The target is a ComF family protein from Actinomycetes.

Target sequence: MATPCPCCRGSKGRGKYLCLACWSSLPGFTRRALNRRDSHAMARLRELHRQIATGVPMSEIRVTP

Starting nanobody sequence, with both chains numbered sequentially: QVQLQESGGGSVQAGGSLTLSCAASGYTSSIKVMGWFRQAPGKENEGVAAIGISDGSTTYADSVKGRFTISRDNAKDTVYLRMNSLKPEDTAIYYCASLADDDDGYQLLSYWGQGTQVTVSS

Predicted starting complex, target first:
Amino acid sequence: MATPCPCCRGSKGRGKYLCLACWSSLPGFTRRALNRRDSHAMARLRELHRQIATGVPMSEIRVTP
Amino acid sequence: QVQLQESGGGSVQAGGSLTLSCAASGYTSSIKVMGWFRQAPGKENEGVAAIGISDGSTTYADSVKGRFTISRDNAKDTVYLRMNSLKPEDTAIYYCASLADDDDGYQLLSYWGQGTQVTVSS
């Protein structure tokens, strides 16, 4: 079931953080950090959402490793 | 796909305790992290606690450290949030969340419950 991408409002796959285009616009460091499977992963997701909501350019978004 | 169902919310006096439960169903073997967020009126959504499924590691917001404990029942795909020494400031809708592997994807998948209300009266 498709849902709106929080970044561009375009369609994304169910459960995904972002659509492919917006995900690909993130720095590599940020994508790697968001993909870690530790107890900080949810805090990183919140960091992502907050920065998108406040208008940080995608190429400048970083989350705590 | 993963479904999450919260329970255990309610009303309690300041200083009291509550325990929230979150039962996961569906493709639960894919789940790597579970945790809790909360939303209070007029405030931003706040991460509360999280637990890594494979290593049992935990993370807490500073505002709840020493008062809240996240734990997991391996046999039931269920996580708990034990909340002690509750304050009026803890009043919020509490949401369970999970992060899961995507077999065919390039990023983790997030799944969210519907939320359970916790009200702490002074």
């Amino acid at each position: 079931m498709a849902t709106p991408c929080p970044c561009c409002r375009g369609s994304k796959g169910r459960g995904k953080y972002l659509c492919l285009a917006c995900w690909s616009s993130l720095p590599g460091f940020t994508r790697r950090a968001l993909n870690r499977r530790d107890s900080h992963a949810m805090a990183r997701l919140r960091e992502l959402h907050r920065q998108i909501a406040t208008g940080v350019p995608m190429s400048e978004i970083r989350v705590t490793p | 796909q993963v479904q999450l169902q919260e329970s255990g919310g309610g009303s309690v006096q300041a200083g009291g305790s509550l325990t929230l439960s979150c039962a996961a169903s569906g493709y639960t073997s894919s789940i790597k992290v579970m945790g809790w967020f909360r939303q209070a009126p007029g405030k931003e959504n706040e991460g509360v606690a999280a637990i890594g499924i494979s290593d049992g590691s935990t993370t807490y917001a500073d505002s709840v450290k020493g008062r809240f404990t996240i734990s997991r029942d391996n046999a039931k795909d269920t996580v708990y949030l034990r909340m002690n020494s509750l304050k009026p400031e803890d009043t919020a809708i509490y949401y369970c969340a999970s992060l899961a592997d995507d077999d065919d994807g390039y990023q983790l998948l997030s799944y969210w419950g519907q939320g359970t209300q916790v009200t702490v009266s002074s």

All structures and binding effects here are computed by a model rather than measured.

The first trial makes L99F in the binder's CDR3, and it scores below the starting design. Leucine packs against target Y17, A41 and M42. The larger phenylalanine keeps these partners and also reaches L45. Elsewhere, binder V33 and A50 gain contacts with target D38 and S39, while binder V33 and A97 lose theirs with target M42. The ring may buy its reach at the expense of neighbouring packing in this setting. The starting design remains the baseline.

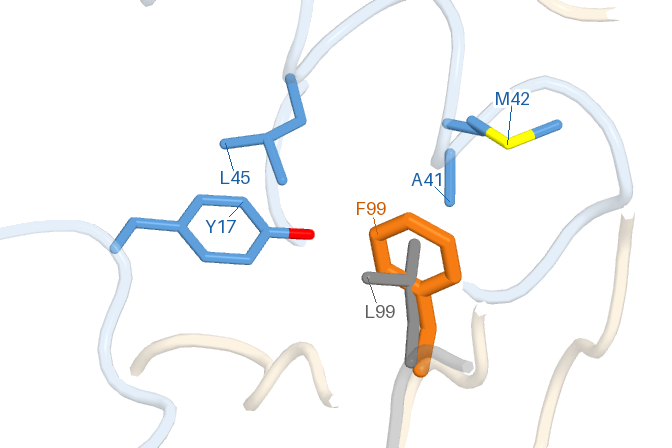
Binder L99F beside target Y17, A41, M42 and L45, with the old side chain gray, the new one orange and the target residues blue. In every panel, a dashed line is a polar contact in that particular model; the text goes by what most predictions agree on, which may be fewer bonds.

Trial 2 combines K32T in CDR1, G52R in CDR2 and S110T in CDR3, and it underperforms heavily in silico. In the baseline, K32 lies against target R37, G52 grazes target S39, and S110 hydrogen bonds to the backbone of target G15. The model cannot place the variant reliably. A bulky, positive arginine may fit poorly where glycine sat, but the three effects cannot be separated, and none of the mutations is kept.

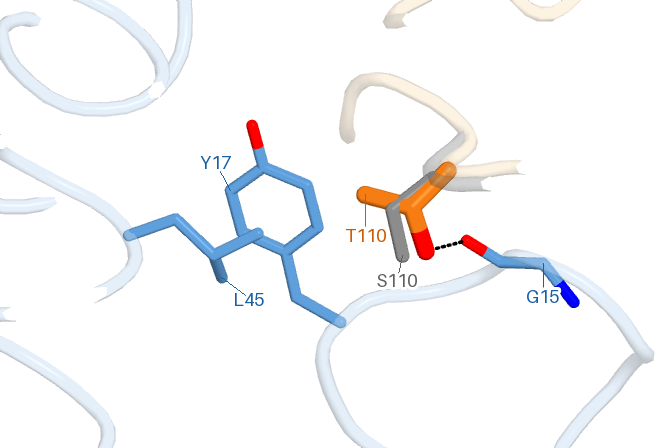
Binder S110T with target G15, Y17 and L45.

Trial 3 brings G52S, L99F and Y106S together, and the variant outperforms the baseline in silico. S52 only brushes target R37 and S39, while F99 again adds target L45, with the same nearby gains and losses as before. The largest change is in CDR3, where Y106 packed against target K16, L20 and W23 and hydrogen bonded to the L20 backbone. S106 instead uses its own backbone to bond to target N35, and binder G105 does likewise with target R37. Binder S57 loses its hydrogen bond to target S39.

Since L99F alone scores lower, the gain appears to need one or both serines, perhaps because a small residue at 106 lets the loop settle differently. All three mutations enter the new baseline.

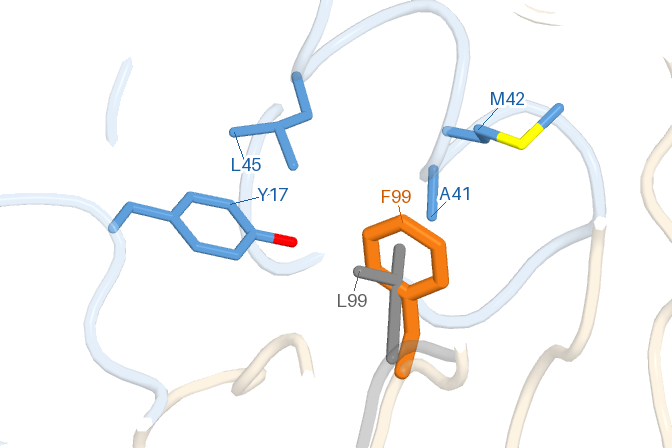
Binder L99F among target Y17, A41, M42 and L45.

Trial 4, L108N in CDR3, is far less likely to bind, by the model. L108 packs against target N35 and R37 and makes a backbone hydrogen bond to N35, whereas the variant has no dependable pose. Asparagine is similar in size and has the same backbone groups, which suggests that leucine's nonpolar side chain helps seat the loop. Leucine stays.

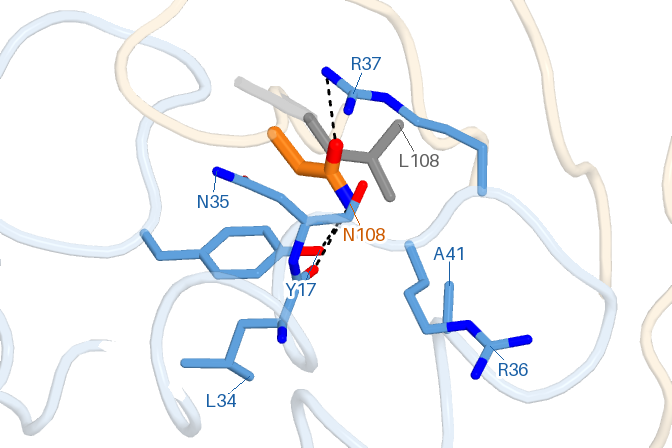
Binder L108N with target Y17, L34, N35, R36, R37 and A41.

With the CDR3 mutations F99R, L109Y and S110Y, trial 5 scores far below the baseline. Beforehand, F99 occupies the target's hydrophobic patch around M42, L109 rests on target G15 and K16, and S110 pairs backbone to backbone with G15. Afterwards, the predicted complex is too uncertain to read. Burying a charge at 99 and crowding in two adjacent tyrosines are both plausible costs, though neither is isolated. The set is dropped.

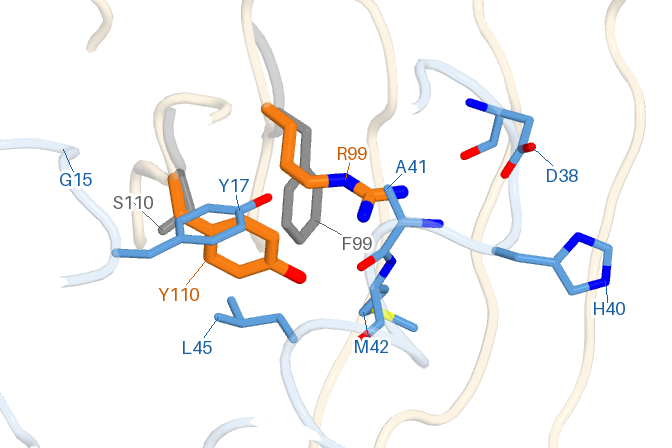
Binder F99R and S110Y, overlaid on the baseline pose, near target G15, Y17, A41, M42 and L45.

Trial 6 changes three consecutive CDR3 residues with Q107D, L108Y and L109A, and underperforms in silico by a wide margin. Q107 hydrogen bonded to target K16 and R37 and packed against W23, but D107 engages only K16, now with a salt bridge. Y108 leaves target N35 and R37 for G15, K16, Y17 and L45, and A109 exchanges packing for a backbone bond to G15.

The whole pose shifts. Some new contacts appear, but binder N45 and T59 lose hydrogen bonds to target R46 and S39, and binder F99 loses target Y17. The new salt bridge and packing apparently do not repay the disruption, and the baseline stands.

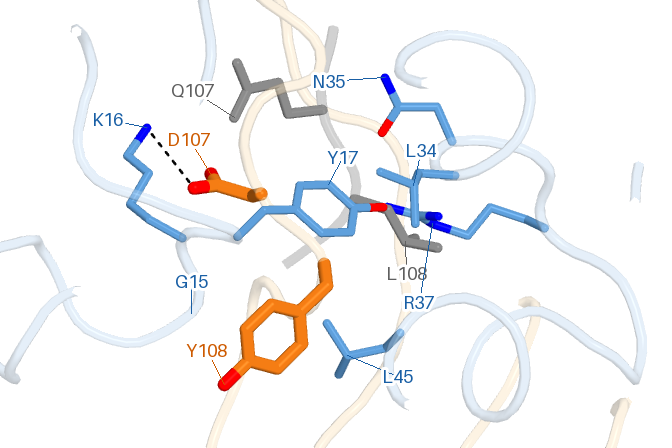
Binder L108Y and Q107D with target G15, K16, Y17, N35, R37 and L45.

Trial 7 introduces I51D in CDR2 with L108P and Y111F in CDR3, and the model rates it less likely to bind. Position 51 loses its marginal contact with target S39. P108 extends its packing to target Y17 and W23 but loses the backbone bond to N35, consistent with proline having no amide hydrogen. F111 keeps target G15 and lets go of R14, and binder G105 loses its bond to target R37. Position 51 usually points into the nanobody core, so a charge there could also contribute. None of the three is retained.

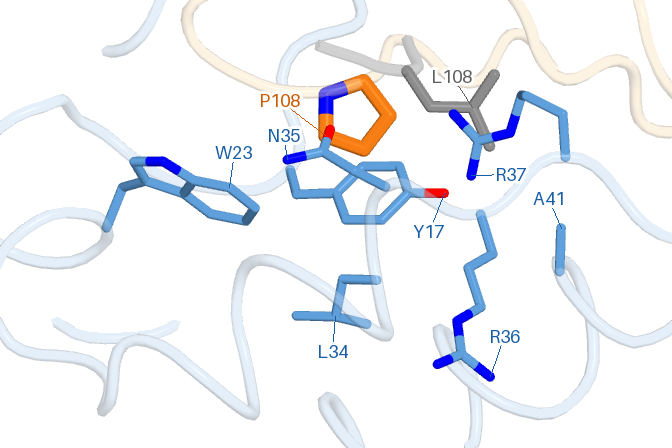
Binder L108P with target Y17, W23, N35 and R37 among the surrounding residues.

Trial 8 makes S110V in CDR3 and scores above the baseline. Valine preserves serine's backbone hydrogen bond with target G15 and adds packing against target Y17 and L45. Binder F99 touches these same residues, so the likely benefit is fuller coverage of the hydrophobic patch by a compact nonpolar side chain. V110 is carried forward.

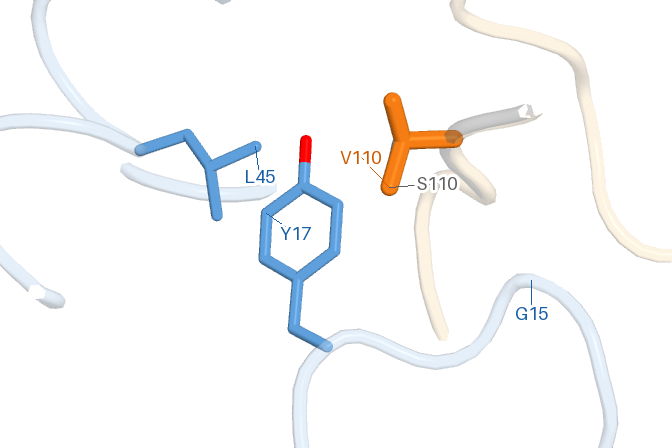
Binder S110V next to target G15, Y17 and L45.

In trial 9, the adjacent mutation L109D makes the design more likely to bind, by the model. Aspartate lies against target G15 and K16 as leucine did, and adds a salt bridge to K16. In the binder's framework, E44 gains a salt bridge to target R50 and W112 meets target L45. Charge pairing with the lysine is the simplest explanation, and it shows how neighbouring loop positions can call for very different chemistry. D109 joins the baseline.

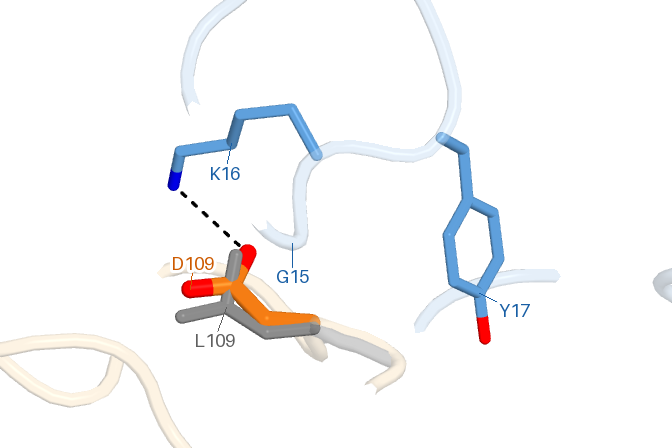
Binder L109D next to target G15, K16 and Y17.

Trial 10 combines G35S in CDR1 with F99D and Y111F, and scores far lower than the baseline. G35 sits at the edge of contact with target M42, F99 covers the hydrophobic patch, and Y111 leans on target R14 and G15. No trustworthy pose emerges for the variant. A carboxylate in place of the ring at 99 is the leading chemical suspect, although the other mutations may contribute. All are discarded.

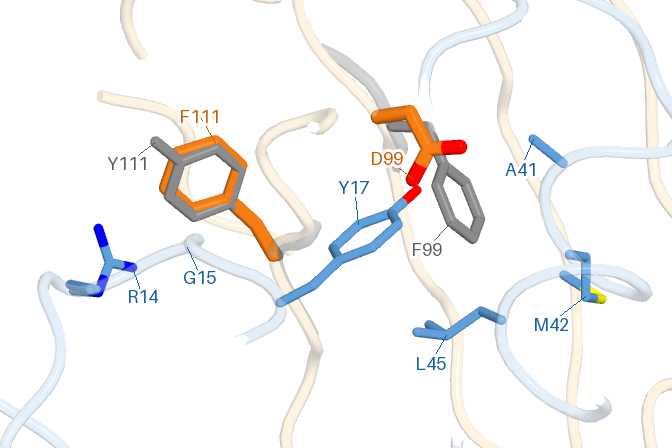
Binder F99D and Y111F, overlaid on the baseline pose, with target R14, G15, Y17, A41, M42 and L45.

Trial 11, V33Y in CDR1, greatly underperforms in silico. Valine packs against target D38, and with tyrosine the model finds no convincing arrangement of the two proteins. The space beside this target loop is probably too tight for an aromatic ring. Valine is kept.

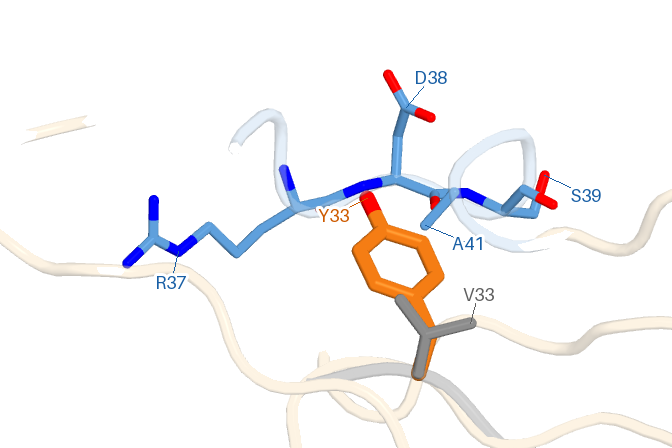
Binder V33Y, overlaid on the baseline pose, beside target R37, D38, S39 and A41.

Trial 12 makes S52H in CDR2, leaving the design much less likely to bind, by the model. Serine only skims target S39, and histidine has no consistent target partner. The visible losses lie elsewhere: binder Q107 no longer hydrogen bonds to target K16, and binder W112 leaves target L45. The local contacts do not explain so large a drop, so the larger side chain may act indirectly through the binder's loops. Serine remains.

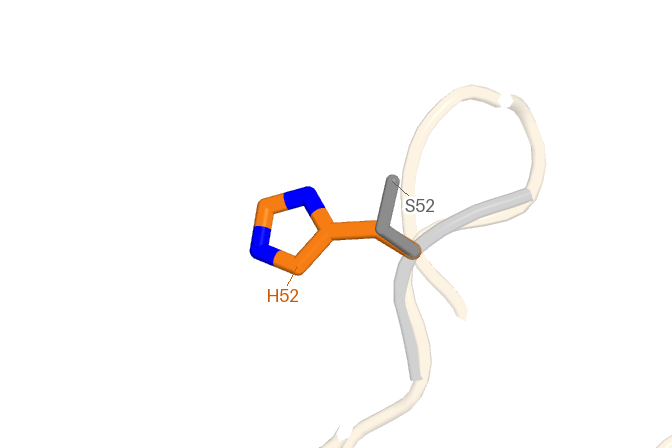
Binder S52H, with the earlier binder overlaid on the new pose and no target residue near enough to draw.

T59E, F99L and L108Y make up trial 13, which scores far below the baseline. T59, in CDR2, hydrogen bonds to target S39 and packs against S39 and H40, while F99 and L108 hold the target's hydrophobic patch and its N35 to R37 stretch. The variant cannot be positioned with confidence. Leucine at 99 is compatible with the starting pose, which casts more suspicion on the other two mutations without settling the matter. The baseline is unchanged.

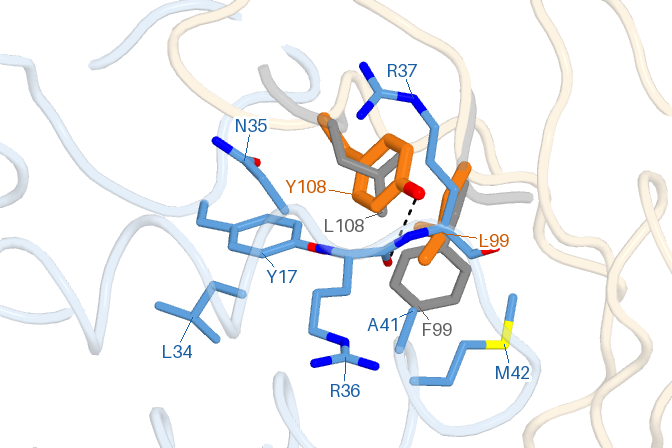
Binder L108Y and F99L with target Y17, N35, R37, A41 and M42.

Trial 14 applies D102Y, Q107Y and D109M in CDR3, and it underperforms sharply in silico. All three original residues engage target K16, the aspartates through salt bridges and the glutamine through a hydrogen bond. The variant yields no reliable complex. Stripping the lysine of these polar partners at once is a likely cause, though each mutation's share is unknown. The originals stay.

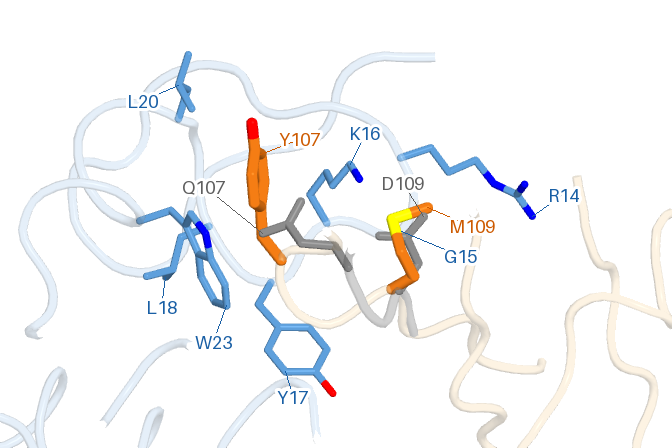
Binder Q107Y and D109M, overlaid on the baseline pose, near target G15, K16, Y17, L20 and W23.

Trial 15, D109E, scores about level with the baseline. Glutamate preserves both the packing against target G15 and K16 and the salt bridge, although binder S106 loses its backbone bond to target N35. The negative charge seems to matter more here than the exact side-chain length. The baseline keeps aspartate.

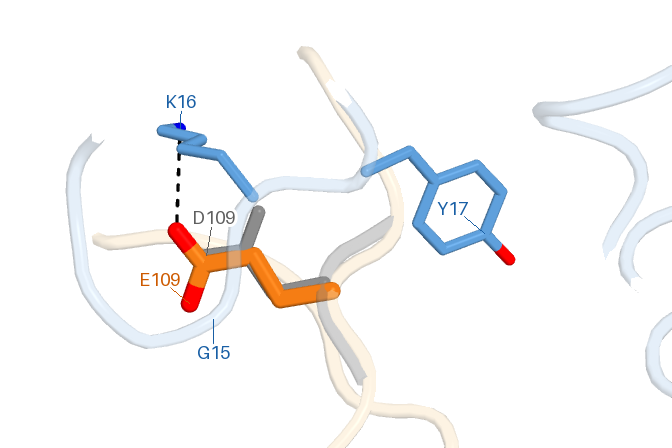
Binder D109E beside target G15, K16 and Y17.

With S57N in CDR2, trial 16 is about as likely to bind as the baseline, by the model. Serine and asparagine each make only glancing contact with target S39, consistent with a peripheral position that accepts either small polar residue. The mutation is not adopted.

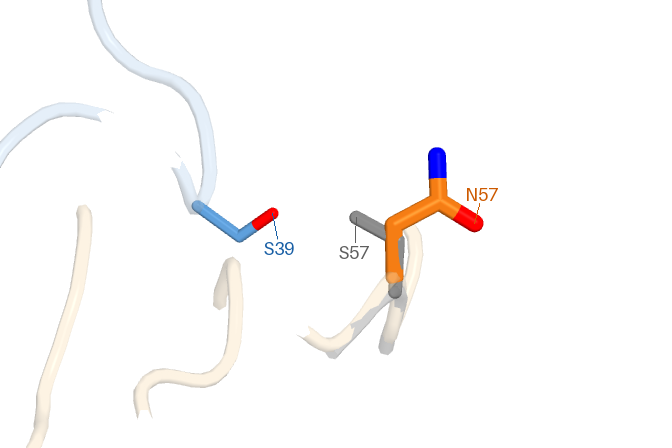
Binder S57N beside target S39.

Trial 17 makes D109F and scores far below the baseline. Phenylalanine cannot form aspartate's salt bridge with target K16, and the model no longer settles on a pose. Lost charge is probably only part of the reason, because earlier designs hold a pose with neutral leucine here. The rigid ring may also fit poorly against target G15 and K16. Aspartate is retained.

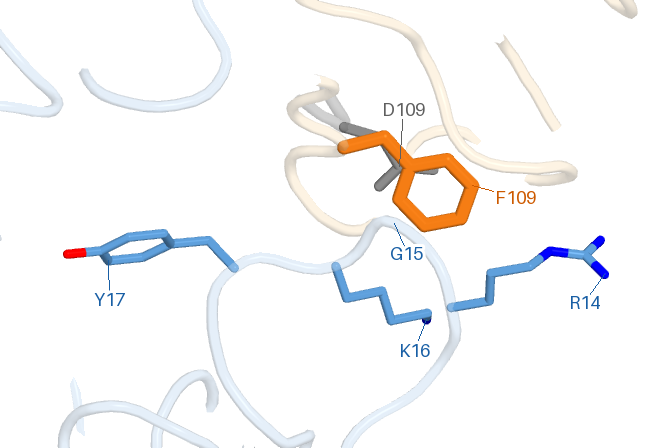
Binder D109F with target R14, G15, K16 and Y17.

The best design overall comes from trial 9 and carries G52S, L99F, Y106S, L109D and S110V. It far outperforms the starting nanobody in silico, and its interface is predicted with confidence.

Final sequence: QVQLQESGGGSVQAGGSLTLSCAASGYTSSIKVMGWFRQAPGKENEGVAAISISDGSTTYADSVKGRFTISRDNAKDTVYLRMNSLKPEDTAIYYCASFADDDDGSQLDVYWGQGTQVTVSS

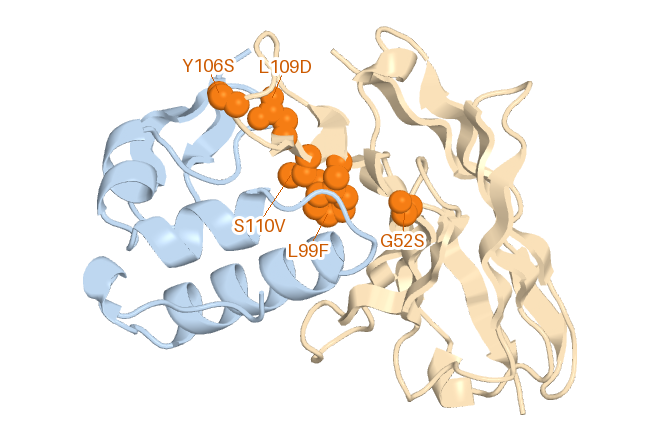
The whole final complex, with the target pale blue, the binder pale orange and the side chains that differ from the start shown as orange spheres.

Against this target, the predictions favor an interface carried mainly by CDR3. The target's patch of Y17, A41, M42 and L45 calls for nonpolar cover, supplied by a compact valine at binder position 110 and by F99, which is favored only as part of the set with S52 and S106. Target K16 calls for acidic and polar partners: binder D102, Q107 and either aspartate or glutamate at 109. Target N35 and R37 take hydrogen bonds from the backbone of binder residues 105 to 108, with leucine the preferred side chain at 108.

Around this core, the predicted complex pairs binder D101 with target R37 and binder E44 with target R46 and R50. Binder F37 packs against target M42 and R46, and binder T59 hydrogen bonds to target S39. No single mutation tests these supporting contacts.

The predictions favor keeping binder positions 33 and 52 small, and avoiding asparagine at 108 or an aromatic ring at 109. They also argue against a charge at 99 or tyrosine at 108, though that evidence comes only from combined mutations. The clearest predicted gains come from side chains that keep a position's existing contacts and add one suited to the neighbouring target surface.